A binder to this STAS domain-containing protein from Chloroflexota must recognize a site with very little charge. Methionine, valine, isoleucine and tryptophan side chains lie among hydroxyl groups, amides and exposed backbone in helices and loops. The chemical problem is to cover the nonpolar surface while leaving the neighbouring polar groups with partners.

The target sequence, possibly a single domain of the protein, is: MNSDFKISSEQVQASVAVTVFHVSGWLDAQSEGQLLETARLAHDEGARYLLIDMSGLDTLTSAGMRALQKVYQMYTPKDEQVKVAHLKLCNAPPQIYNVLGITGFLQNIKMYESLDDAVESFGGE

The starting binder is a nanobody: QVQLQESGGGLVQAGGSLRLSCAASGYTSSIAYNAWYRQAPGKEREFVAAISIDGSTRYADSVKGRFTISRDNAKNTVYLQMNSLKPEDTAVYYCAALSEISGLFYLYWGQGTQVTVSS

This is the structural model for those sequences.
């Protein structure tokens, strides 16, 4: 039933240092903890700008969307006067992109069609 | 199957208020999200507001602070309270429901209700 959820991480230096998570499999209630723990550990070690590459996702459930929202909140400073995006998404498969659009998820969290465009977008908001 | 019926549209002067309702029938307990969209003539349908089953809400920037989405679970009805209406809010308003079954999403739309805001 469960597809293995996997995260691989890399750092990409652009205008700012960007942490990239390449995710695959199912992002759901069972994998939520792995995503949150990985995001938390990166944040504790100094990551501030996070890009999630969704090209490998097979399934995103409503629980998975809530997990992404929690990562958004984790990376968004509460006291920042000038709002700068700290979490961005890229490469969502079409069915996942449509669900994120319909639910209004992308109103606060921007989606890009390529990793390069997403990385270059940090710091220019 | 889910059927959605909007009501509450009409003509209102700028600065006024309207409350839209979206009643679900043939209801499935698998509805995970409800949303409102709008479409002005010659334009594409655009997101207005959404509410998840856990009560979390999202709004388009153009309506934040003026519109409120809410849900009455006992009546299977979603509302859009629209305050401080502007002529640019003129559109047909559609409600949507997104059901989730085993990771698969199914989207349902209502027929739409006209909102016209005169200056």
């Amino acid at each position: 039933m469960n597809s293995d959820f996997k995260i691989s991480s890399e750092q990409v230096q652009a205008s700012v240092a960007v942490t990239v998570f390449h995710v695959s499999g199912w992002l759901d209630a069972q994998s939520e903890g792995q995503l949150l723990e990985t995001a938390r550990l990166a944040h504790d070690e100094g990551a501030r700008y996070l890009l999630i590459d969704m090209s490998g996702l097979d399934t995103l459930t409503s629980a998975g969307m809530r997990a992404l929202q929690k990562v958004y909140q984790m990376y968004t400073p509460k006291d920042e006067q000038v709002k700068v995006a700290h979490l961005k998404l890229c490469n969502a498969p079409p069915q996942i992109y449509n669900v994120l659009g319909i639910t209004g998820f992308l109103q606060n969290i921007k989606m890009y069609e390529s990793l390069d465009d997403a990385v270059e977008s940090f710091g220019g908001e | 199957q889910v059927q959605l019926q909007e009501s509450g549209g009409g003509l209102v002067q700028a600065g006024g208020s309207l409350r839209l309702s979206c009643a679900a029938s043939g209801y499935t307990s698998s509805i995970a999200y409800n949303a409102w969209y709008r479409q002005a003539p010659g334009k594409e349908r655009e997101f207005v507001a959404a509410i998840s089953i856990d009560g979390s809400t999202r709004y388009a920037d153009s309506v934040k602070g003026r519109f409120t989405i809410s849900r009455d679970n006992a009546k299977n009805t979603v509302y859009l309270q629209m305050n401080s209406l502007k002529p640019e809010d003129t559109a047909v308003y559609y409600c949507a429901a997104l059901s989730e079954i085993s990771g698969l999403f199914y989207l349902y739309w209502g027929q739409g209700t006209q909102v016209t805001v005169s200056s």

Residues are numbered sequentially along each chain, not by an antibody convention. All structures and binding outcomes here are computed, and experiments would be needed to confirm them.

In the starting model, the binder's third complementarity-determining region (CDR3) meets target Thr61, Ser62, Met65, Val99 and Ile102. CDR1 contributes Tyr33, while CDR2 and the framework lie along the target from Gly101 to Gln107. Each round makes one mutation in the parent sequence, meaning the best design so far.

## Round 1: Arg58 to leucine

The first mutation puts leucine in place of Arg58, a CDR2 residue that hydrogen-bonds to target Gln69 and lies against target Gly104 and Phe105. The variant ranks far lower and is dropped. It has no reliable modelled pose, but leucine's inability to form side-chain hydrogen bonds is a plausible cause.

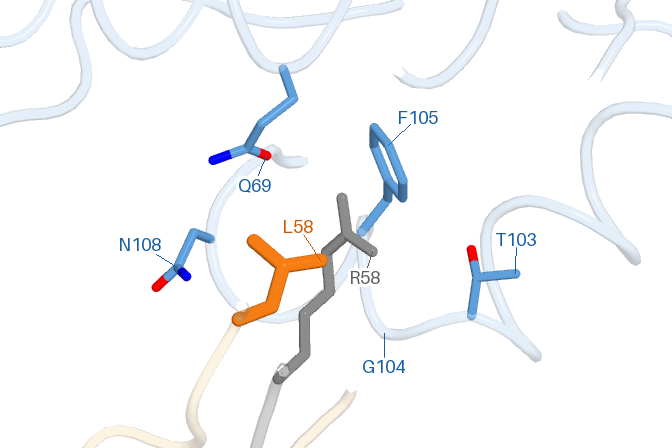
Leucine (orange) in place of binder Arg58 (gray), with target Gln69, Thr103, Gly104, Phe105 and Asn108 in blue. Only one of the repeated predictions is pictured each time, with dashes for its possible hydrogen bonds; the text goes by what most predictions agree on, which may be fewer bonds.

## Round 2: Phe105 to aspartate

Aspartate is tried in place of the binder's own Phe105, which rests on target Thr61, Met65 and Val99. Predicted affinity falls sharply, and the parent sequence stands. The model cannot place this variant with confidence. A small charged group is probably a poor cover for a largely nonpolar patch.

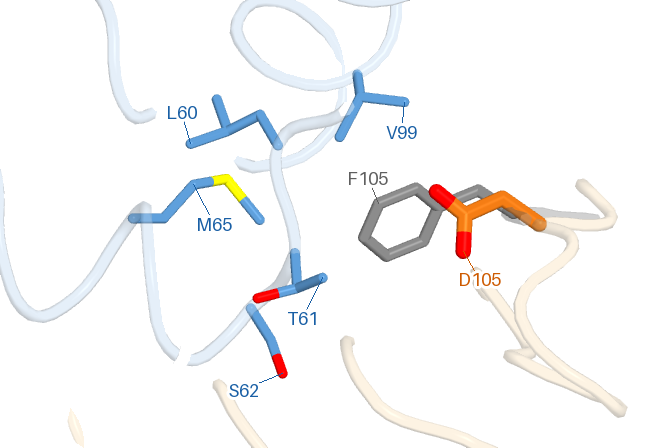
Aspartate in place of binder Phe105, laid onto the earlier pose beside target Thr61, Met65 and Val99.

## Round 3: Leu98 to aspartate

Leu98 in CDR3 only grazes target Val99 and Thr103. With aspartate in its place, the design ranks far worse and is discarded. No dependable binding geometry emerges. The slight original contacts hardly explain so large a loss, though a charge here may be costly to bury or may disturb the loop.

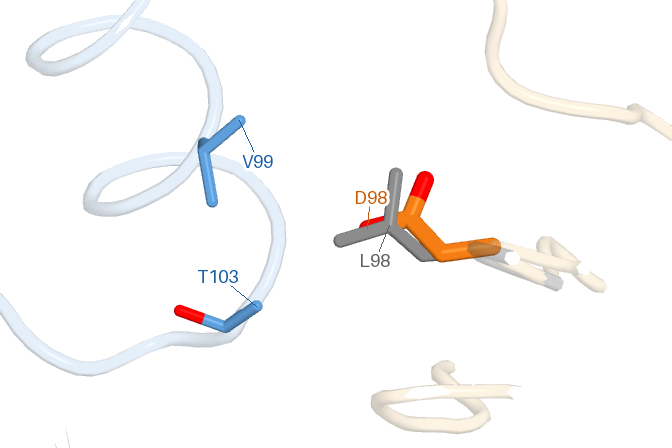
Aspartate in place of binder Leu98, laid onto the earlier pose near target Val99 and Thr103.

## Round 4: Arg58 to asparagine

Asparagine in place of Arg58 removes the side chain that reaches target Gln69, Gly104 and Phe105. This design ranks higher and becomes the parent sequence.

Asn58 hydrogen-bonds to the backbone of target Thr103 and stays against Gly104. Binder Asp54 gains a salt bridge to target Arg66, and binder Tyr37 moves its hydrogen bond from the backbone of target Gly101 to that of Ile102, although it and binder Trp109 lose their packing with Ile102. Given the leucine result, the position seems to favor a hydrogen-bonding side chain, and a short one may fit more easily.

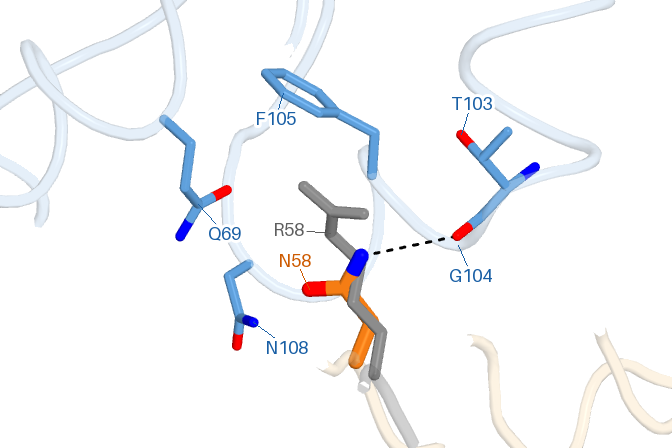
Asparagine in place of binder Arg58, with target Gln69, Thr103, Gly104 and Phe105.

## Round 5: Tyr59 to aspartate

This round places aspartate at Tyr59, a CDR2 residue in marginal contact with target Gln107. The ranking is essentially unchanged, so tyrosine stays. Aspartate keeps the faint contact, and a hydrogen bond between binder Lys64 and target Asn108 disappears at no evident cost.

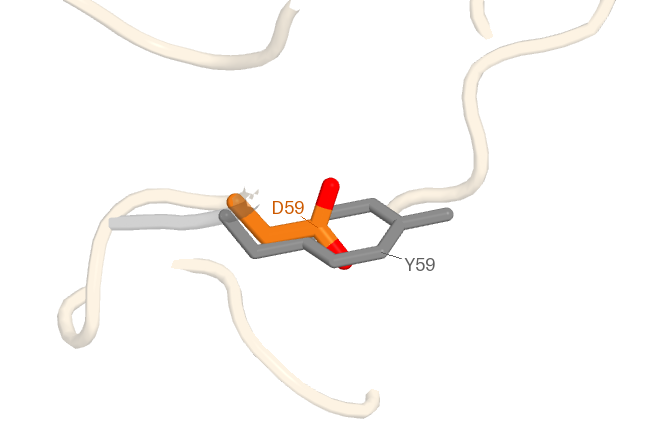
Aspartate in place of binder Tyr59, with no target residue close enough to draw.

## Round 6: Glu100 to glutamine

Glu100 in CDR3 sits against target Thr61 and Ser62, hydrogen-bonding to both the backbone and side chain of the serine. With glutamine in its place, the binder is predicted to bind far more weakly, and the mutation is not kept. Its pose is uncertain. Because the two side chains are similar in size, the result suggests that the carboxylate matters, perhaps as a stronger hydrogen-bond acceptor.

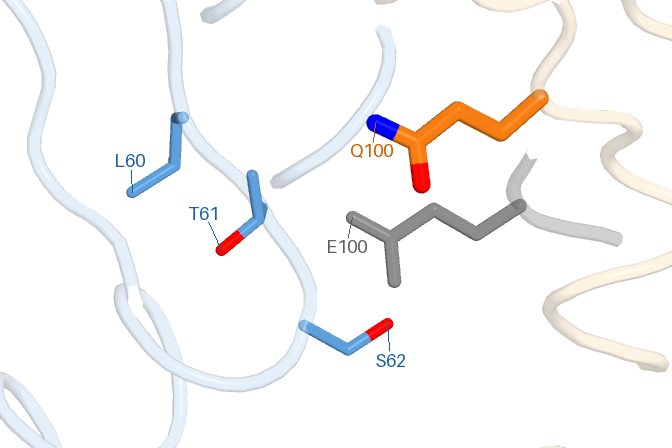
Glutamine in place of binder Glu100, with target Leu60, Thr61 and Ser62.

## Round 7: Tyr59 to leucine

Leucine is next put in place of Tyr59, which brushes target Gln107. The variant ranks about level with the parent sequence, which is retained. Leucine makes the same glancing contact. Since aromatic, acidic and aliphatic residues fare alike, this side chain probably contributes little to the interface.

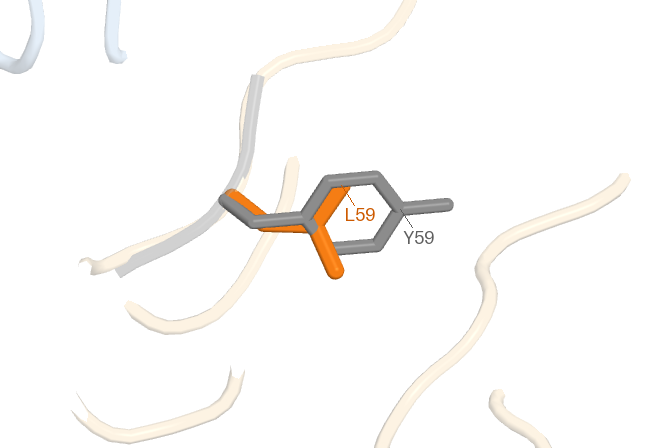
Leucine in place of binder Tyr59, with no target residue within drawing distance.

## Round 8: Phe105 to methionine

In the current parent sequence, binder Phe105 covers target Thr61, Ser62, Met65 and Val99. Methionine in its place is inferior by the score and is set aside. It loses Met65 but keeps the other contacts, while binder Tyr37 regains its hydrogen bond to the backbone of target Gly101. A flexible chain apparently substitutes only partly for the broad ring.

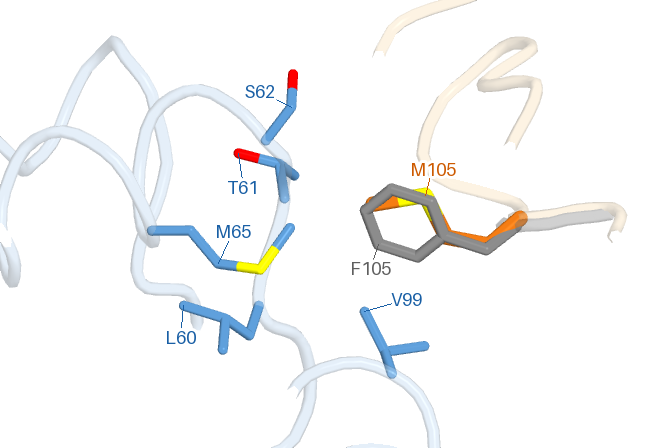
Methionine in place of binder Phe105, with target Thr61, Ser62, Met65 and Val99.

## Round 9: Glu100 to arginine

Arginine in place of Glu100 reverses the charge of the residue that touches target Thr61 and hydrogen-bonds to Ser62. The design ranks far lower, so glutamate remains. No trustworthy pose is obtained. As with glutamine, loss of the carboxylate is a likely cause, and arginine's bulk may add to the difficulty.

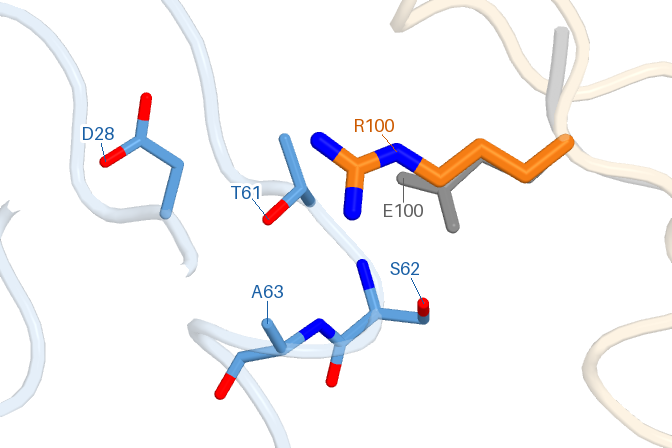
Arginine in place of binder Glu100, laid onto the earlier pose beside target Asp28, Thr61, Ser62 and Ala63.

## Round 10: Phe105 to leucine

Here leucine stands in place of binder Phe105, the ring spanning target Thr61, Ser62, Met65 and Val99. Predicted affinity falls steeply, and phenylalanine is kept. Leucine reaches only Val99. Binder Tyr37 and Trp109 recover their starting contacts around target Gly101 and Ile102, but this does not compensate. Hydrophobicity alone seems insufficient without the reach that methionine partly supplies.

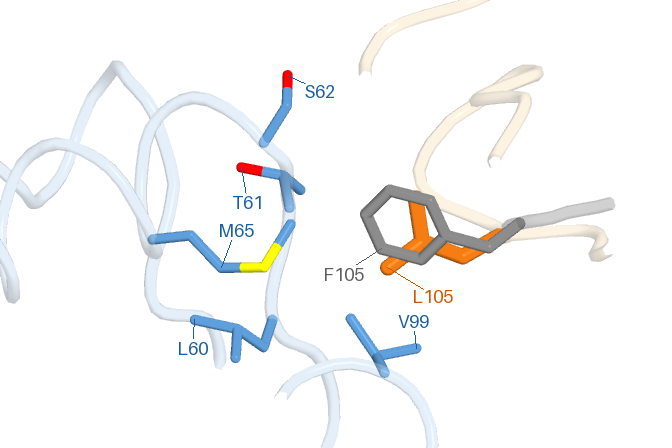
Leucine in place of binder Phe105, with target Thr61, Ser62, Met65 and Val99.

## Round 11: Ser30 to threonine

Threonine is introduced in place of Ser30, a CDR1 residue with no persistent target contact. The variant ranks better, and Thr30 joins Asn58 in the parent sequence. Threonine makes no lasting contact either, so the contacts do not explain the gain.

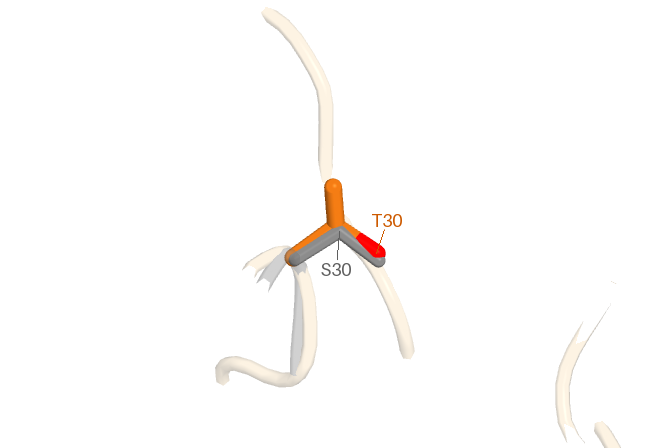
Threonine in place of binder Ser30, with no target residue near enough to show.

## Round 12: Phe105 to leucine, with Thr30

Leucine in place of binder Phe105 is now tested in the new parent sequence, where the ring contacts target Thr61, Met65 and Val99. It again ranks far worse and is dropped. Leucine retains only Val99, and binder Glu100 loses its packing with target Thr61, although binder Tyr37 bonds to the backbone of target Gly101. The repetition supports the view that leucine covers too little of this patch.

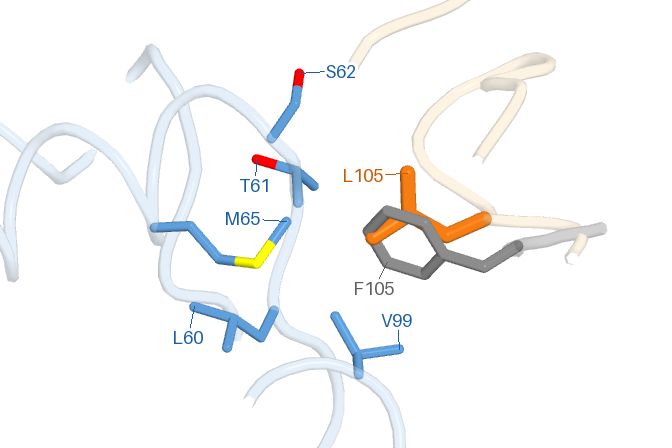
Leucine in place of binder Phe105, shown with target Leu60, Thr61, Ser62, Met65 and Val99.

## Round 13: Leu104 to tyrosine

This mutation puts tyrosine in place of Leu104, a CDR3 residue that does not consistently reach the target. The design is predicted to bind more tightly and is carried forward as the parent sequence.

Tyr104 lies against target Trp26, Thr59 and Thr61, and the pose shifts. Binder Tyr33 and Ala35 now meet target Ile102, and binder Tyr37 hydrogen-bonds to target Asn98 instead of the Ile102 backbone. Binder Tyr33 and Phe47 give up target Met65 and Thr103, respectively. The gain may come from the surface that the ring covers, from the new seating around Ile102, or from both.

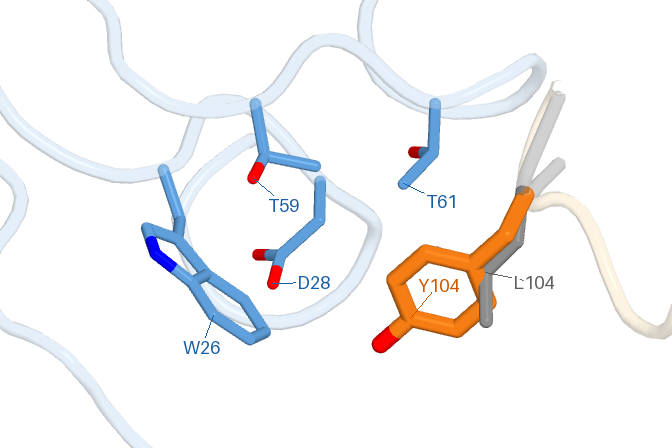
Tyrosine in place of binder Leu104, with the old binder laid onto the new pose near target Trp26, Asp28, Thr59 and Thr61.

## Round 14: Leu107 to tyrosine

Leu107 in CDR3 now rests against target Asn98. Tyrosine in its place is far inferior by the score, and the parent sequence is unchanged. The new residue hydrogen-bonds to the backbone of target Val99 and touches Ile102, but the binder moves. Its Tyr33 and Ala35 leave Ile102, and its Tyr37 loses the bond to Asn98. The larger side chain probably displaces a better arrangement, despite added contacts with target Met65, Thr103 and Gly104.

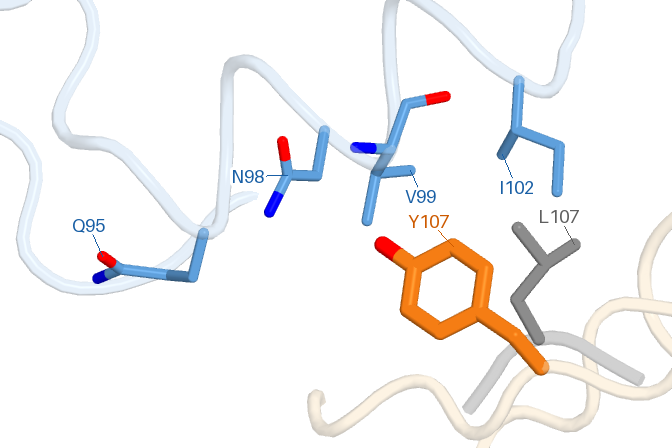
Tyrosine in place of binder Leu107, with the old binder laid onto the new pose near target Gln95, Asn98, Val99 and Ile102.

## Round 15: Gly103 to threonine

Threonine is tried in place of binder Gly103, whose backbone hydrogen-bonds to that of target Ser62. The variant ranks lower and is not adopted. Threonine reaches target Trp26 and Thr59, yet the pose shifts, and binder Tyr33, Ala35 and Tyr37 lose the same contacts as in round 14. Glycine may permit a loop shape that a branched residue disfavors.

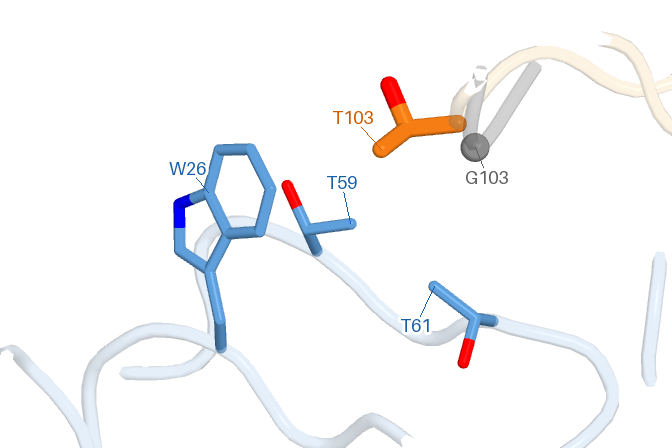
Threonine in place of binder Gly103, with the old binder laid onto the new pose near target Trp26, Thr59 and Thr61.

## Round 16: Glu100 to threonine

Binder Glu100 still hydrogen-bonds to target Ser62 in the parent sequence. With threonine in its place, predicted affinity falls, so glutamate is retained. Threonine forms no stable target contact, presumably because it is too short and, like glutamine and arginine, lacks the carboxylate.

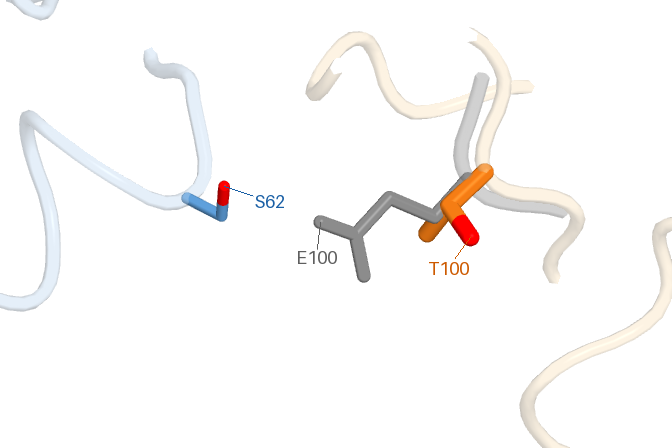
Threonine in place of binder Glu100, with target Ser62.

## Round 17: Tyr104 to proline

Proline in place of binder Tyr104 changes the residue that contacts target Trp26, Thr59 and Thr61. The design ranks far worse, and tyrosine stays. Proline does not engage the target, and the altered pose takes binder Tyr33 and Ala35 off target Ile102 and breaks the bond from binder Tyr37 to target Asn98. Loss of the aromatic surface probably contributes, and proline may also constrain the loop.

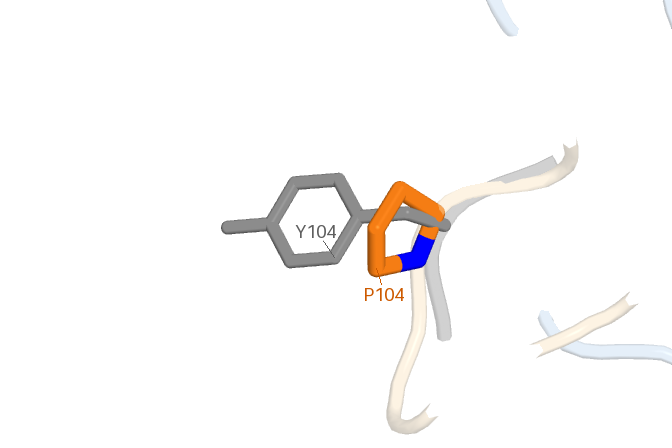
Proline in place of binder Tyr104, with the old binder laid onto the new pose and no target residue close enough to draw.

## The resulting interface

The best design is that of round 13, with threonine in place of Ser30, asparagine in place of Arg58 and tyrosine in place of Leu104. It ranks far higher than the starting nanobody, and its interface is predicted with confidence.

Its sequence is: QVQLQESGGGLVQAGGSLRLSCAASGYTSTIAYNAWYRQAPGKEREFVAAISIDGSTNYADSVKGRFTISRDNAKNTVYLQMNSLKPEDTAVYYCAALSEISGYFYLYWGQGTQVTVSS

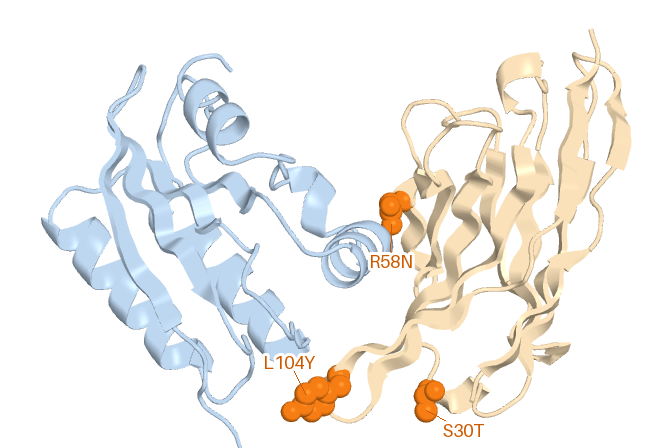
The whole final complex, with the target pale blue, the binder pale orange and the side chains that differ from the start as orange spheres.

The predictions favor a binder that holds two adjoining parts of this target. In one, target Ile102 is surrounded by binder Tyr33, Ala35, Tyr37, Phe47, Ala50 and Leu98. Polar groups border this nonpolar enclosure: the short amide of binder Asn58 now bonds to the Ile102 backbone, and binder Tyr37 bonds to target Asn98, which binder Leu107 also touches.

In the other, the predictions favor aromatic rings in CDR3, with tyrosine at 104 over target Trp26, Thr59 and Thr61, and phenylalanine at 105 across target Thr61, Ser62, Met65 and Val99. Target Ser62 is best served by a carboxylate at binder position 100 and a glycine backbone at 103. Binder position 59 appears tolerant, while threonine at 30 is preferred for reasons the contacts do not reveal.

In the binder, the models argue against aspartate at 98 or 105, leucine at 58, aliphatic substitutes for Phe105, proline at 104 and loss of the acid at 100. They also disfavor the larger residues tried at 103 and 107, whose new local contacts come at the expense of the fit around target Ile102.